# Mutating a minibinder against an Enterobacteriaceae oxidoreductase

Target oxidoreductase: MSQVLLTGATGLVGGHLLRLLQNEPRISTIAAPTRRPLAPAEGVFNPHDPQLTDALAQVVDPVDIVFCCLGTTRREAGSKEAFVHADYTLVVDTALTGKRLGAQHMLVVSAMGANAHSPFFYNRVKGEMEAALIEQDWPRLTIARPSMLSGEREKKAGQ

Starting minibinder, 91 residues: MTIEEILKEIEKLSKKKDSDKDEYSDKNTIEMIELIAQLVLAMPDDYSKPIIFDFYMENGRLVTLKIKNENGNEKEIKPSLEDLKKVFKEL

Structure prediction before any mutation:
Amino acid sequence: MSQVLLTGATGLVGGHLLRLLQNEPRISTIAAPTRRPLAPAEGVFNPHDPQLTDALAQVVDPVDIVFCCLGTTRREAGSKEAFVHADYTLVVDTALTGKRLGAQHMLVVSAMGANAHSPFFYNRVKGEMEAALIEQDWPRLTIARPSMLSGEREKKAGQ
Amino acid sequence: MTIEEILKEIEKLSKKKDSDKDEYSDKNTIEMIELIAQLVLAMPDDYSKPIIFDFYMENGRLVTLKIKNENGNEKEIKPSLEDLKKVFKEL
């Protein structure tokens, strides 16, 4: 039986992953720190704080696997600095929390086009985030790079 | 789900055209991410190298899939069960 750490549970992808993990027999508990509270659910520990780092700090029990679904568009973040915070800094904080608590595996949701040498800001930040995780030397690191979600395309088109 | 069952579901995404065209076409992209998460859960205790799943969805269908491991091996594969099994035998 495993405890998992999930960040991004209030987002589109993270909400779906939360439900998948709740139905997984191999998982006994889910630590799902968030900035705003989740609906109460059995087997879900949901520390919440407007500063996600403070919510993360409340996770103190051993963690076997980290699932990180943090991320936003530049427009939703309101600035490049806010985007870096959400898509790089908090991802690295999630990873370090999991490693401190003993996690051997991490799955991170990145994006197609992630490349630390990209001239495009979004792709470069995602690539730098991936490189930071790789440098942490996880026993197992899985990176999912989906193509752009339809909701993101609609938001960009409406900009 | 077993690893083989998960790989079969990935193959189905490559062959499926979503006939009901959900207004929110993210469903099958999210399903692919869920299948990758299930792979993470189903993988044995064996140490594995970084695995990158770089994938493109169009109209709910998995169109391309590139898988990269720490040895620098990158394969753009047609998501067939046979090709997927080959990649996971190396783990």
């Amino acid at each position: 039986m495993s405890q998992v750490l999930l960040t991004g549970a209030t987002g589109l992808v993270g909400g779906h992953l939360l439900r998948l993990l709740q139905n997984e027999p191999r998982i006994s508990t889910i630590a799902a720190p968030t900035r705003r509270p989740l609906a109460p659910a059995e087997g879900v520990f949901n520390p919440h704080d407007p500063q996600l780092t403070d919510a993360l700090a409340q996770v103190v029990d051993p963690v076997d696997i980290v699932f990180c679904c943090l991320g936003t568009t530049r427009r939703e973040a309101g600035s490049k600095e806010a985007f870096v915070h959400a898509d790089y800094t908090l991802v690295v904080d999630t990873a370090l929390t999991g490693k401190r608590l003993g996690a051997q595996h991490m799955l991170v949701v990145s994006a197609m086009g992630a490349n630390a040498h990209s001239p495009f800001f979004y792709n470069r930040v995602k690539g730098e985030m991936e490189a930071a995780l790789i440098e942490q030397d996880w026993p197992r690191l899985t990176i999912a790079r989906p193509s752009m979600l339809s909701g993101e395309r609609e938001k960009k088109a409406g900009q | 789900m077993t690893i083989e069952e998960i790989l079969k579901e990935i193959e189905k995404l490559s062959k499926k055209k979503d006939s009901d065209k959900d207004e929110y076409s993210d469903k099958n992209t999210i399903e692919m991410i869920e299948l990758i998460a299930q792979l993470v859960l189903a993988m044995p205790d064996d140490y594995s190298k970084p695995i990158i799943f770089d994938f493109y969805m169009e109209n709910g269908r998995l169109v391309t899939l590139k898988i990269k491991n720490e040895n620098g091996n990158e394969k753009e594969i047609k998501p067939s069960l046979e090709d997927l099994k080959k990649v996971f035998k190396e783990l």

The binder's second helix lies against a largely hydrophobic target surface that includes Leu12, Val13, Leu20 and Phe67. Its first strand pairs, backbone to backbone, with the target segment from Leu141 to Ser147.

All structures and binding outcomes here are computational estimates, and none has been measured. Each variant is compared with the parent sequence, meaning the best design so far. Mutations are always in the binder.

## Variant 1

Problem: What happens when L41A/S48A shortens side chains in the helix and the following loop?

Solution: The pair is predicted to weaken binding and is dropped. Leu41 packs against target Glu24 and Phe67 and makes a backbone hydrogen bond to target Arg26, whereas Ala41 holds no steady contact. Binder Gln38 also loses target Leu20. Ser48 only grazes the target, so losing leucine's hydrophobic bulk is the likelier cause, though neither mutation is tested alone.

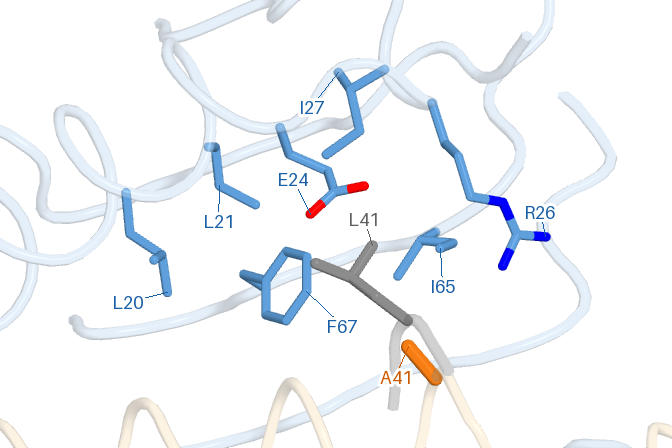
L41A near target Glu24, Arg26 and Phe67, with the old side chain gray, the new one orange and target residues blue. Each close-up shows one of several predicted models, with close polar atoms joined by dashes; the text counts only contacts that most of the models share.

## Variant 2

Problem: How does E34N, which removes a charge from the helix, affect binding?

Solution: It is predicted to be harmless but brings no gain, so Glu34 stays. Both side chains rest on target Leu20, a contact that needs no charge.

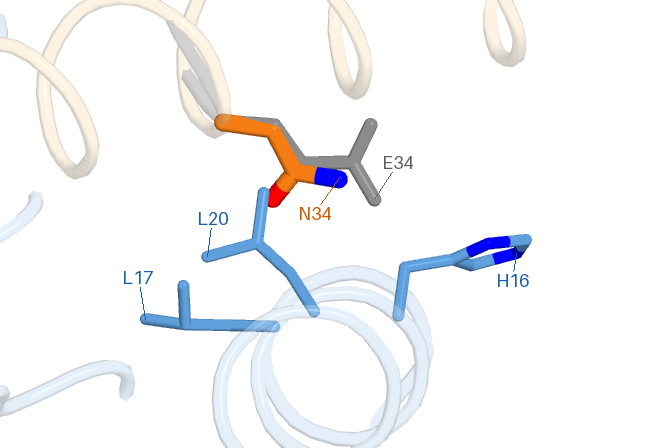
E34N beside target His16, Leu17 and Leu20.

## Variant 3

Problem: What follows from enlarging two helix residues with V40L/A42K?

Solution: Predicted affinity holds level, and neither is kept. Val40 packs on target Phe67 and Thr142, while leucine reaches His105 and Leu107 instead, apparently an even trade. Ala42 brushes target Arg26, and Lys42 finds no steady partner.

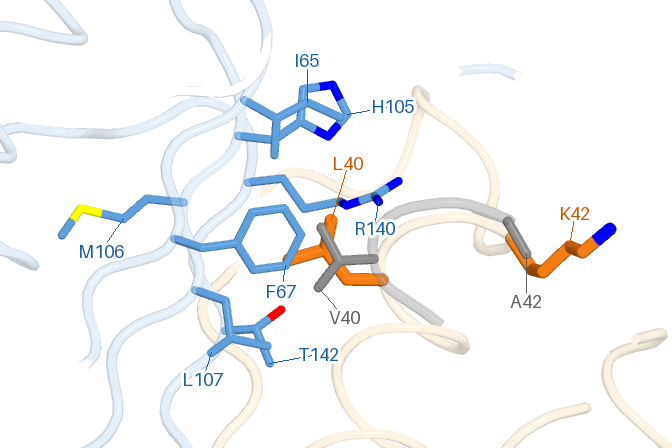
V40L/A42K, with target Phe67, His105, Leu107 and Thr142.

## Variant 4

Problem: How does the strand respond to D54T/Y56K?

Solution: Predicted affinity rises, and this becomes the parent sequence. Thr54 gives up aspartate's salt bridge to target Arg145 but still packs on that residue and adds target Met112. Lys56, like the tyrosine, lies against target Met112 and Ser147. Elsewhere, binder Asp22 gains contacts with target Ser150 and Arg153, and binder Val40 with target Ile65.

Threonine's branched side chain suits strands and offers a methyl group for packing, which may outweigh the lost charge pair. The credit cannot be divided between the two mutations.

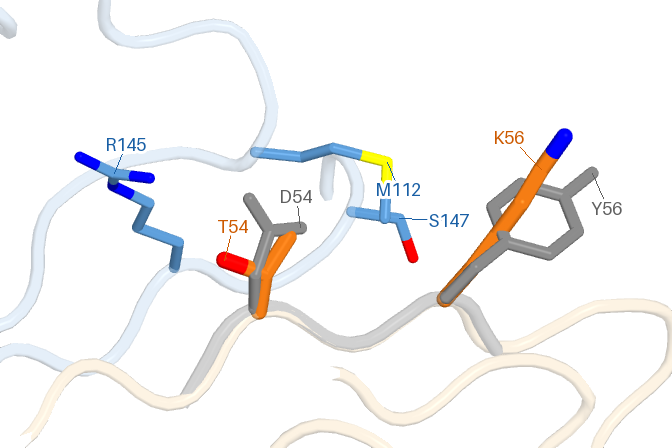
D54T/Y56K beside target Met112, Arg145 and Ser147.

## Variant 5

Problem: Does reversing a loop charge with D45K matter?

Solution: The reversal is predicted to be tolerated, without benefit, and is set aside. Asp45 has a backbone hydrogen bond to target Arg140, which Lys45 only skims. That bond seems to contribute little.

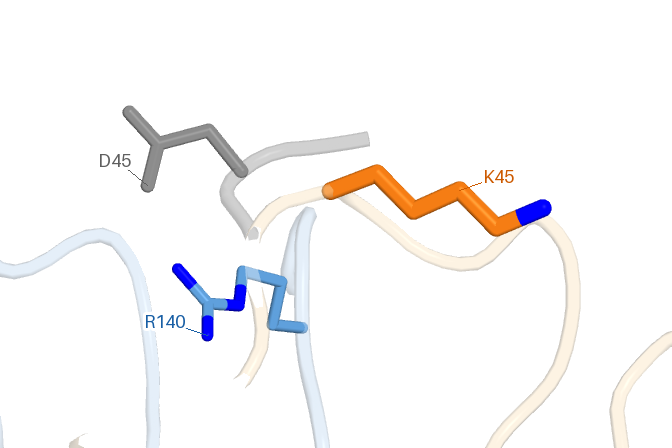
D45K near target Arg140.

## Variant 6

Problem: What does A42V do at the end of the helix?

Solution: It scores level with the parent sequence, which stands. Valine, like alanine, makes only glancing contact with target Arg26, so its extra carbons probably have little to bury against.

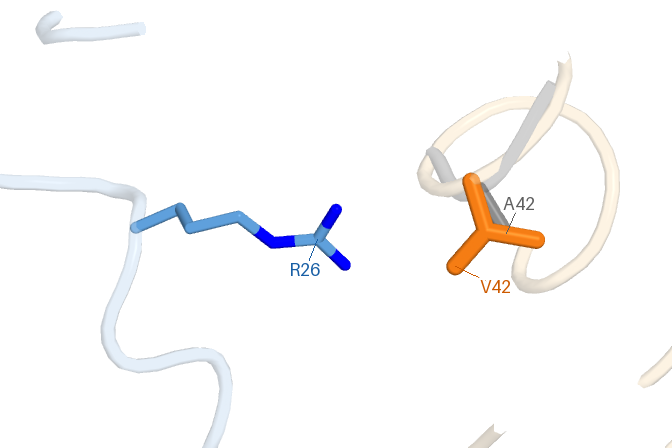
A42V near target Arg26.

## Variant 7

Problem: How do two serines, A42S/D45S, fare?

Solution: Predicted binding is essentially unchanged, and neither is adopted. Ser42 still just brushes target Arg26. Ser45 loses the backbone hydrogen bond to target Arg140, merely grazing it and His105. The salt bridge from binder Asp22 to target Arg153 also disappears, suggesting that it is dispensable.

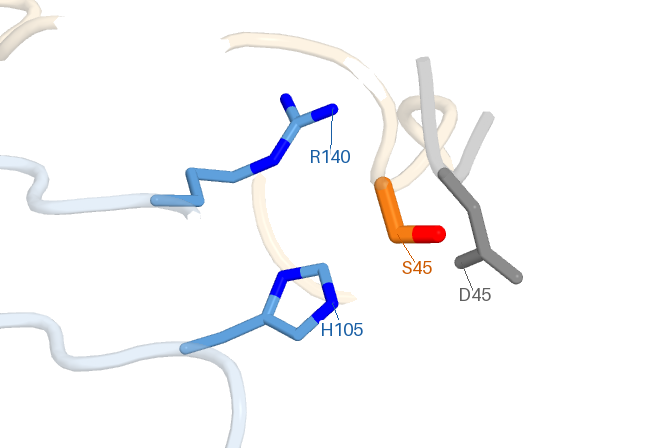
D45S near target His105 and Arg140.

## Variant 8

Problem: What comes of making a helix position hydrophobic with Q38L?

Solution: The mutation is predicted to be neutral, so Gln38 remains. Both residues pack on target Leu20, and glutamine's methylene groups may already provide what this contact needs.

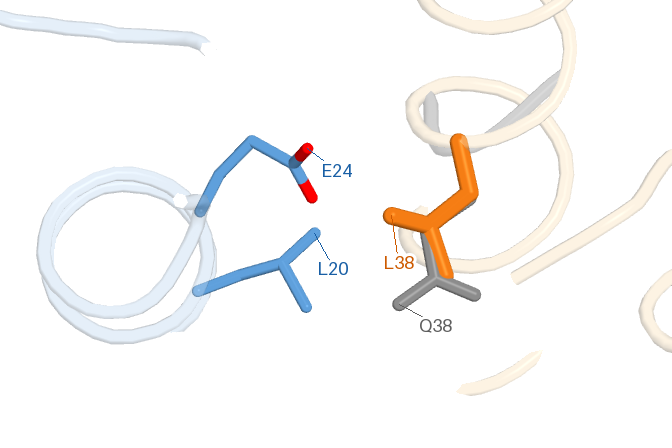
Q38L beside target Leu20 and Glu24.

## Variant 9

Problem: What is the effect of trimming one carbon from a helix residue with I30V?

Solution: The trim is predicted to be tolerated but no better, and Ile30 stays. Valine preserves isoleucine's contacts with target Leu12 and His16 and adds Val13. The smaller branched side chain appears sufficient.

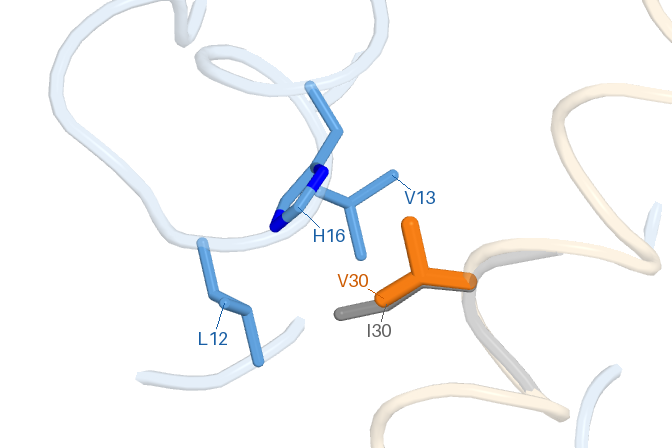
I30V among target Leu12, Val13 and His16.

## Variant 10

Problem: How does V40T, which swaps a methyl for a hydroxyl, affect the helix's binding?

Solution: Predicted affinity is about the same, and Val40 is retained. In this parent sequence, valine packs on target Ile65, Phe67, His105, Leu107 and Thr142. Threonine exchanges that packing for a hydrogen bond to target Thr142, while binder Ile36 gains target Ala144. These new contacts may offset the loss.

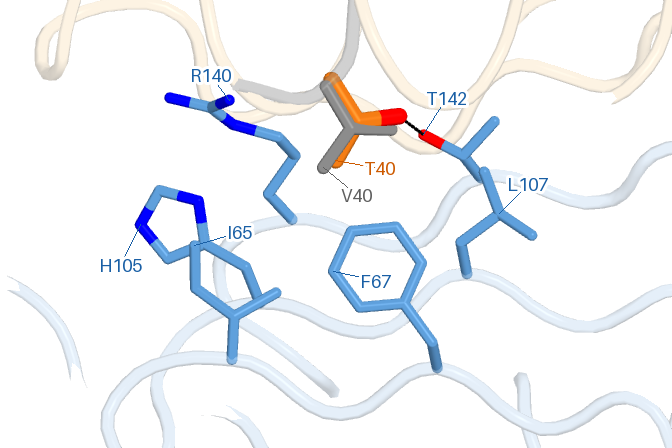
V40T among target Ile65, Phe67, His105, Leu107 and Thr142.

## Variant 11

Problem: What happens when I51Y puts an aromatic ring on the strand?

Solution: The variant scores alongside the parent sequence and is not kept. Either residue hydrogen-bonds to the backbone of target Leu141 and Ile143. These bonds use main-chain atoms, which plausibly explains the indifference.

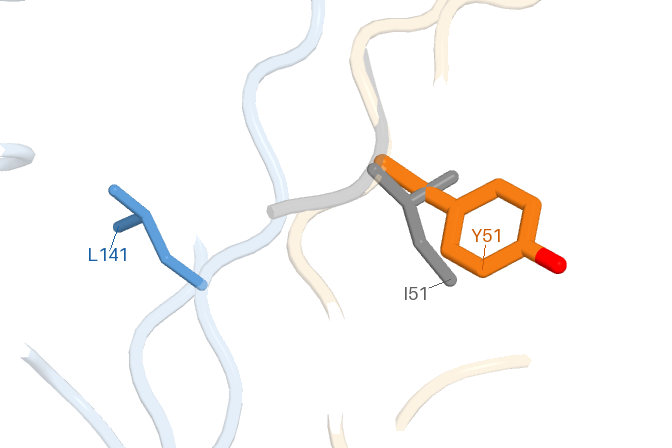
I51Y beside target Leu141.

## Variant 12

Problem: What does P50Q do at the start of the strand?

Solution: It is predicted to strengthen binding and joins D54T/Y56K in the parent sequence. Proline hardly reaches target Leu141, whereas glutamine packs on target Ile134. Binder Lys49 gains a backbone hydrogen bond with target Leu141, and binder Ile36 now packs on target Leu107. Proline's ring restricts the backbone, so removing it may let the strand pairing extend while the longer side chain adds contact.

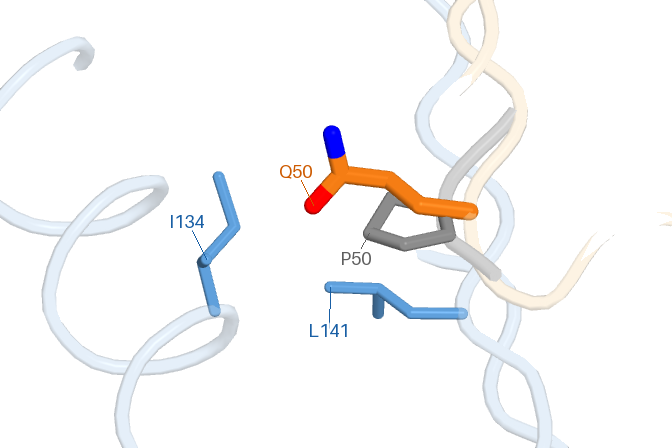
P50Q near target Ile134 and Leu141.

## Variant 13

Problem: How does M57V fare at the strand's other end?

Solution: It is predicted to make no real difference, so Met57 stays. Both residues hydrogen-bond to target Ser147 through their backbone, which valine supplies as readily as methionine.

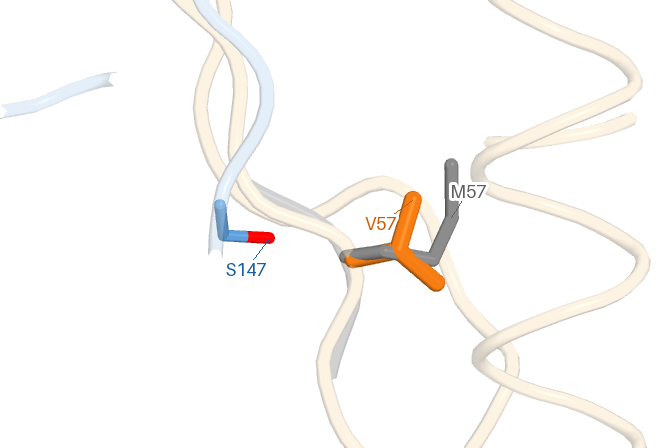
M57V beside target Ser147.

## Variant 14

Problem: Does a charge reversal early in the helix, E23K, alter binding?

Solution: Predicted affinity stays put, and Glu23 is retained. Glutamate has no steady target contact, and lysine only grazes target Arg153. The position is probably too peripheral for its charge to count.

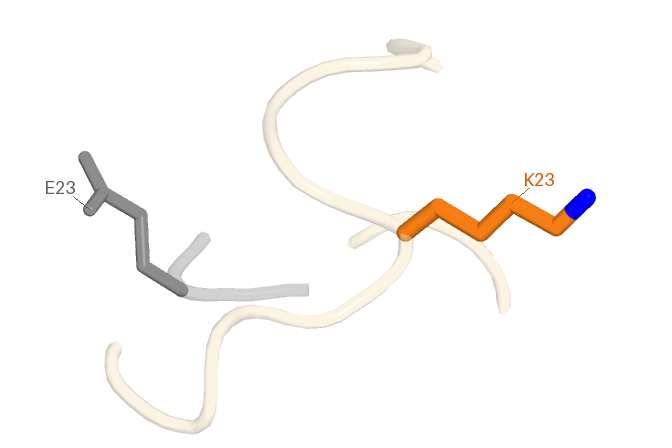
E23K, with the old binder laid onto the new pose and no target residue close enough to draw.

## Variant 15

Problem: What if the helix takes a smaller, polar residue through I30T?

Solution: This is predicted to be harmless, though no improvement, and is left out. Threonine keeps isoleucine's contact with target His16 and exchanges target Leu12 for Val13. As with valine, a branched shape may be enough.

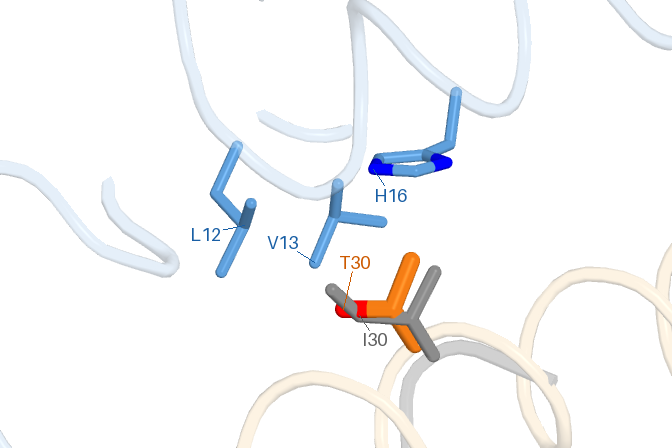
I30T among target Leu12, Val13 and His16.

## Variant 16

Problem: How does D45K fare in the parent sequence that carries Gln50?

Solution: Again it is predicted to be tolerated, with no gain, so Asp45 stays. Aspartate now forms a salt bridge with target Arg140, and lysine replaces it with a backbone hydrogen bond. An exposed charge pair may be worth little when water competes for both partners.

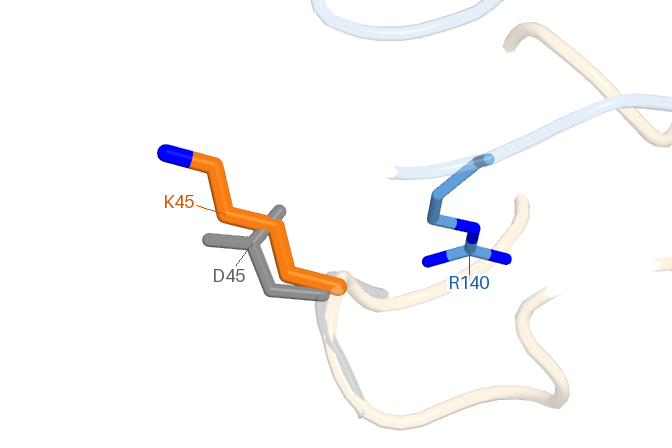
D45K beside target Arg140.

## What this target wants from a binder

The best design carries P50Q/D54T/Y56K and is predicted to bind more strongly than the start, with a confidently modelled interface.

Best sequence: MTIEEILKEIEKLSKKKDSDKDEYSDKNTIEMIELIAQLVLAMPDDYSKQIIFTFKMENGRLVTLKIKNENGNEKEIKPSLEDLKKVFKEL

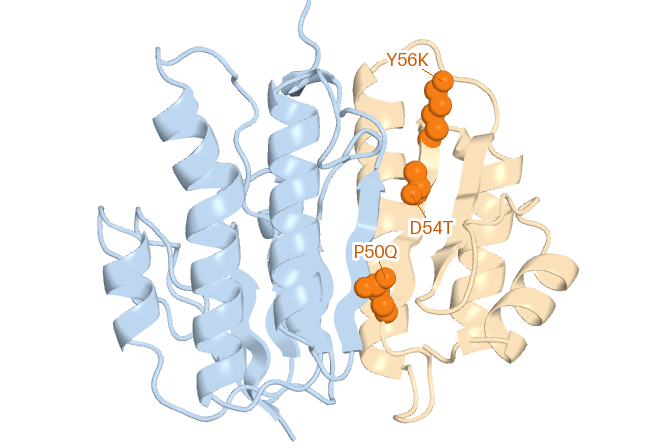
The whole final complex, with the target pale blue, the binder pale orange and side chains that differ from the start as orange spheres.

The predictions favor a binder strand that pairs with target Leu141 to Ser147, and both gains come from this strand. They prefer glutamine to proline at binder position 50, beside target Ile134, and favor Thr54 with Lys56 against target Met112, Arg145 and Ser147. Binder positions 51 and 57 bind through their backbone and accept the replacements tried.

On the helix, the predictions favor keeping a large hydrophobic side chain at binder position 41, against target Phe67. Binder position 30 accepts isoleucine, valine or threonine, and position 40 accepts valine, leucine or threonine. Binder Asp26, Ile33, Phe53 and Phe55 also carry the modelled interface, through hydrogen bonds from the aspartate and packing from the others, but their preferences are untested.

The predictions argue against shrinking binder Leu41 and Ser48 together, and against proline at the start of the strand. They give no reward for the changes tried at binder positions 23, 34, 38, 42 and 45, and no reason to preserve a salt bridge for its own sake.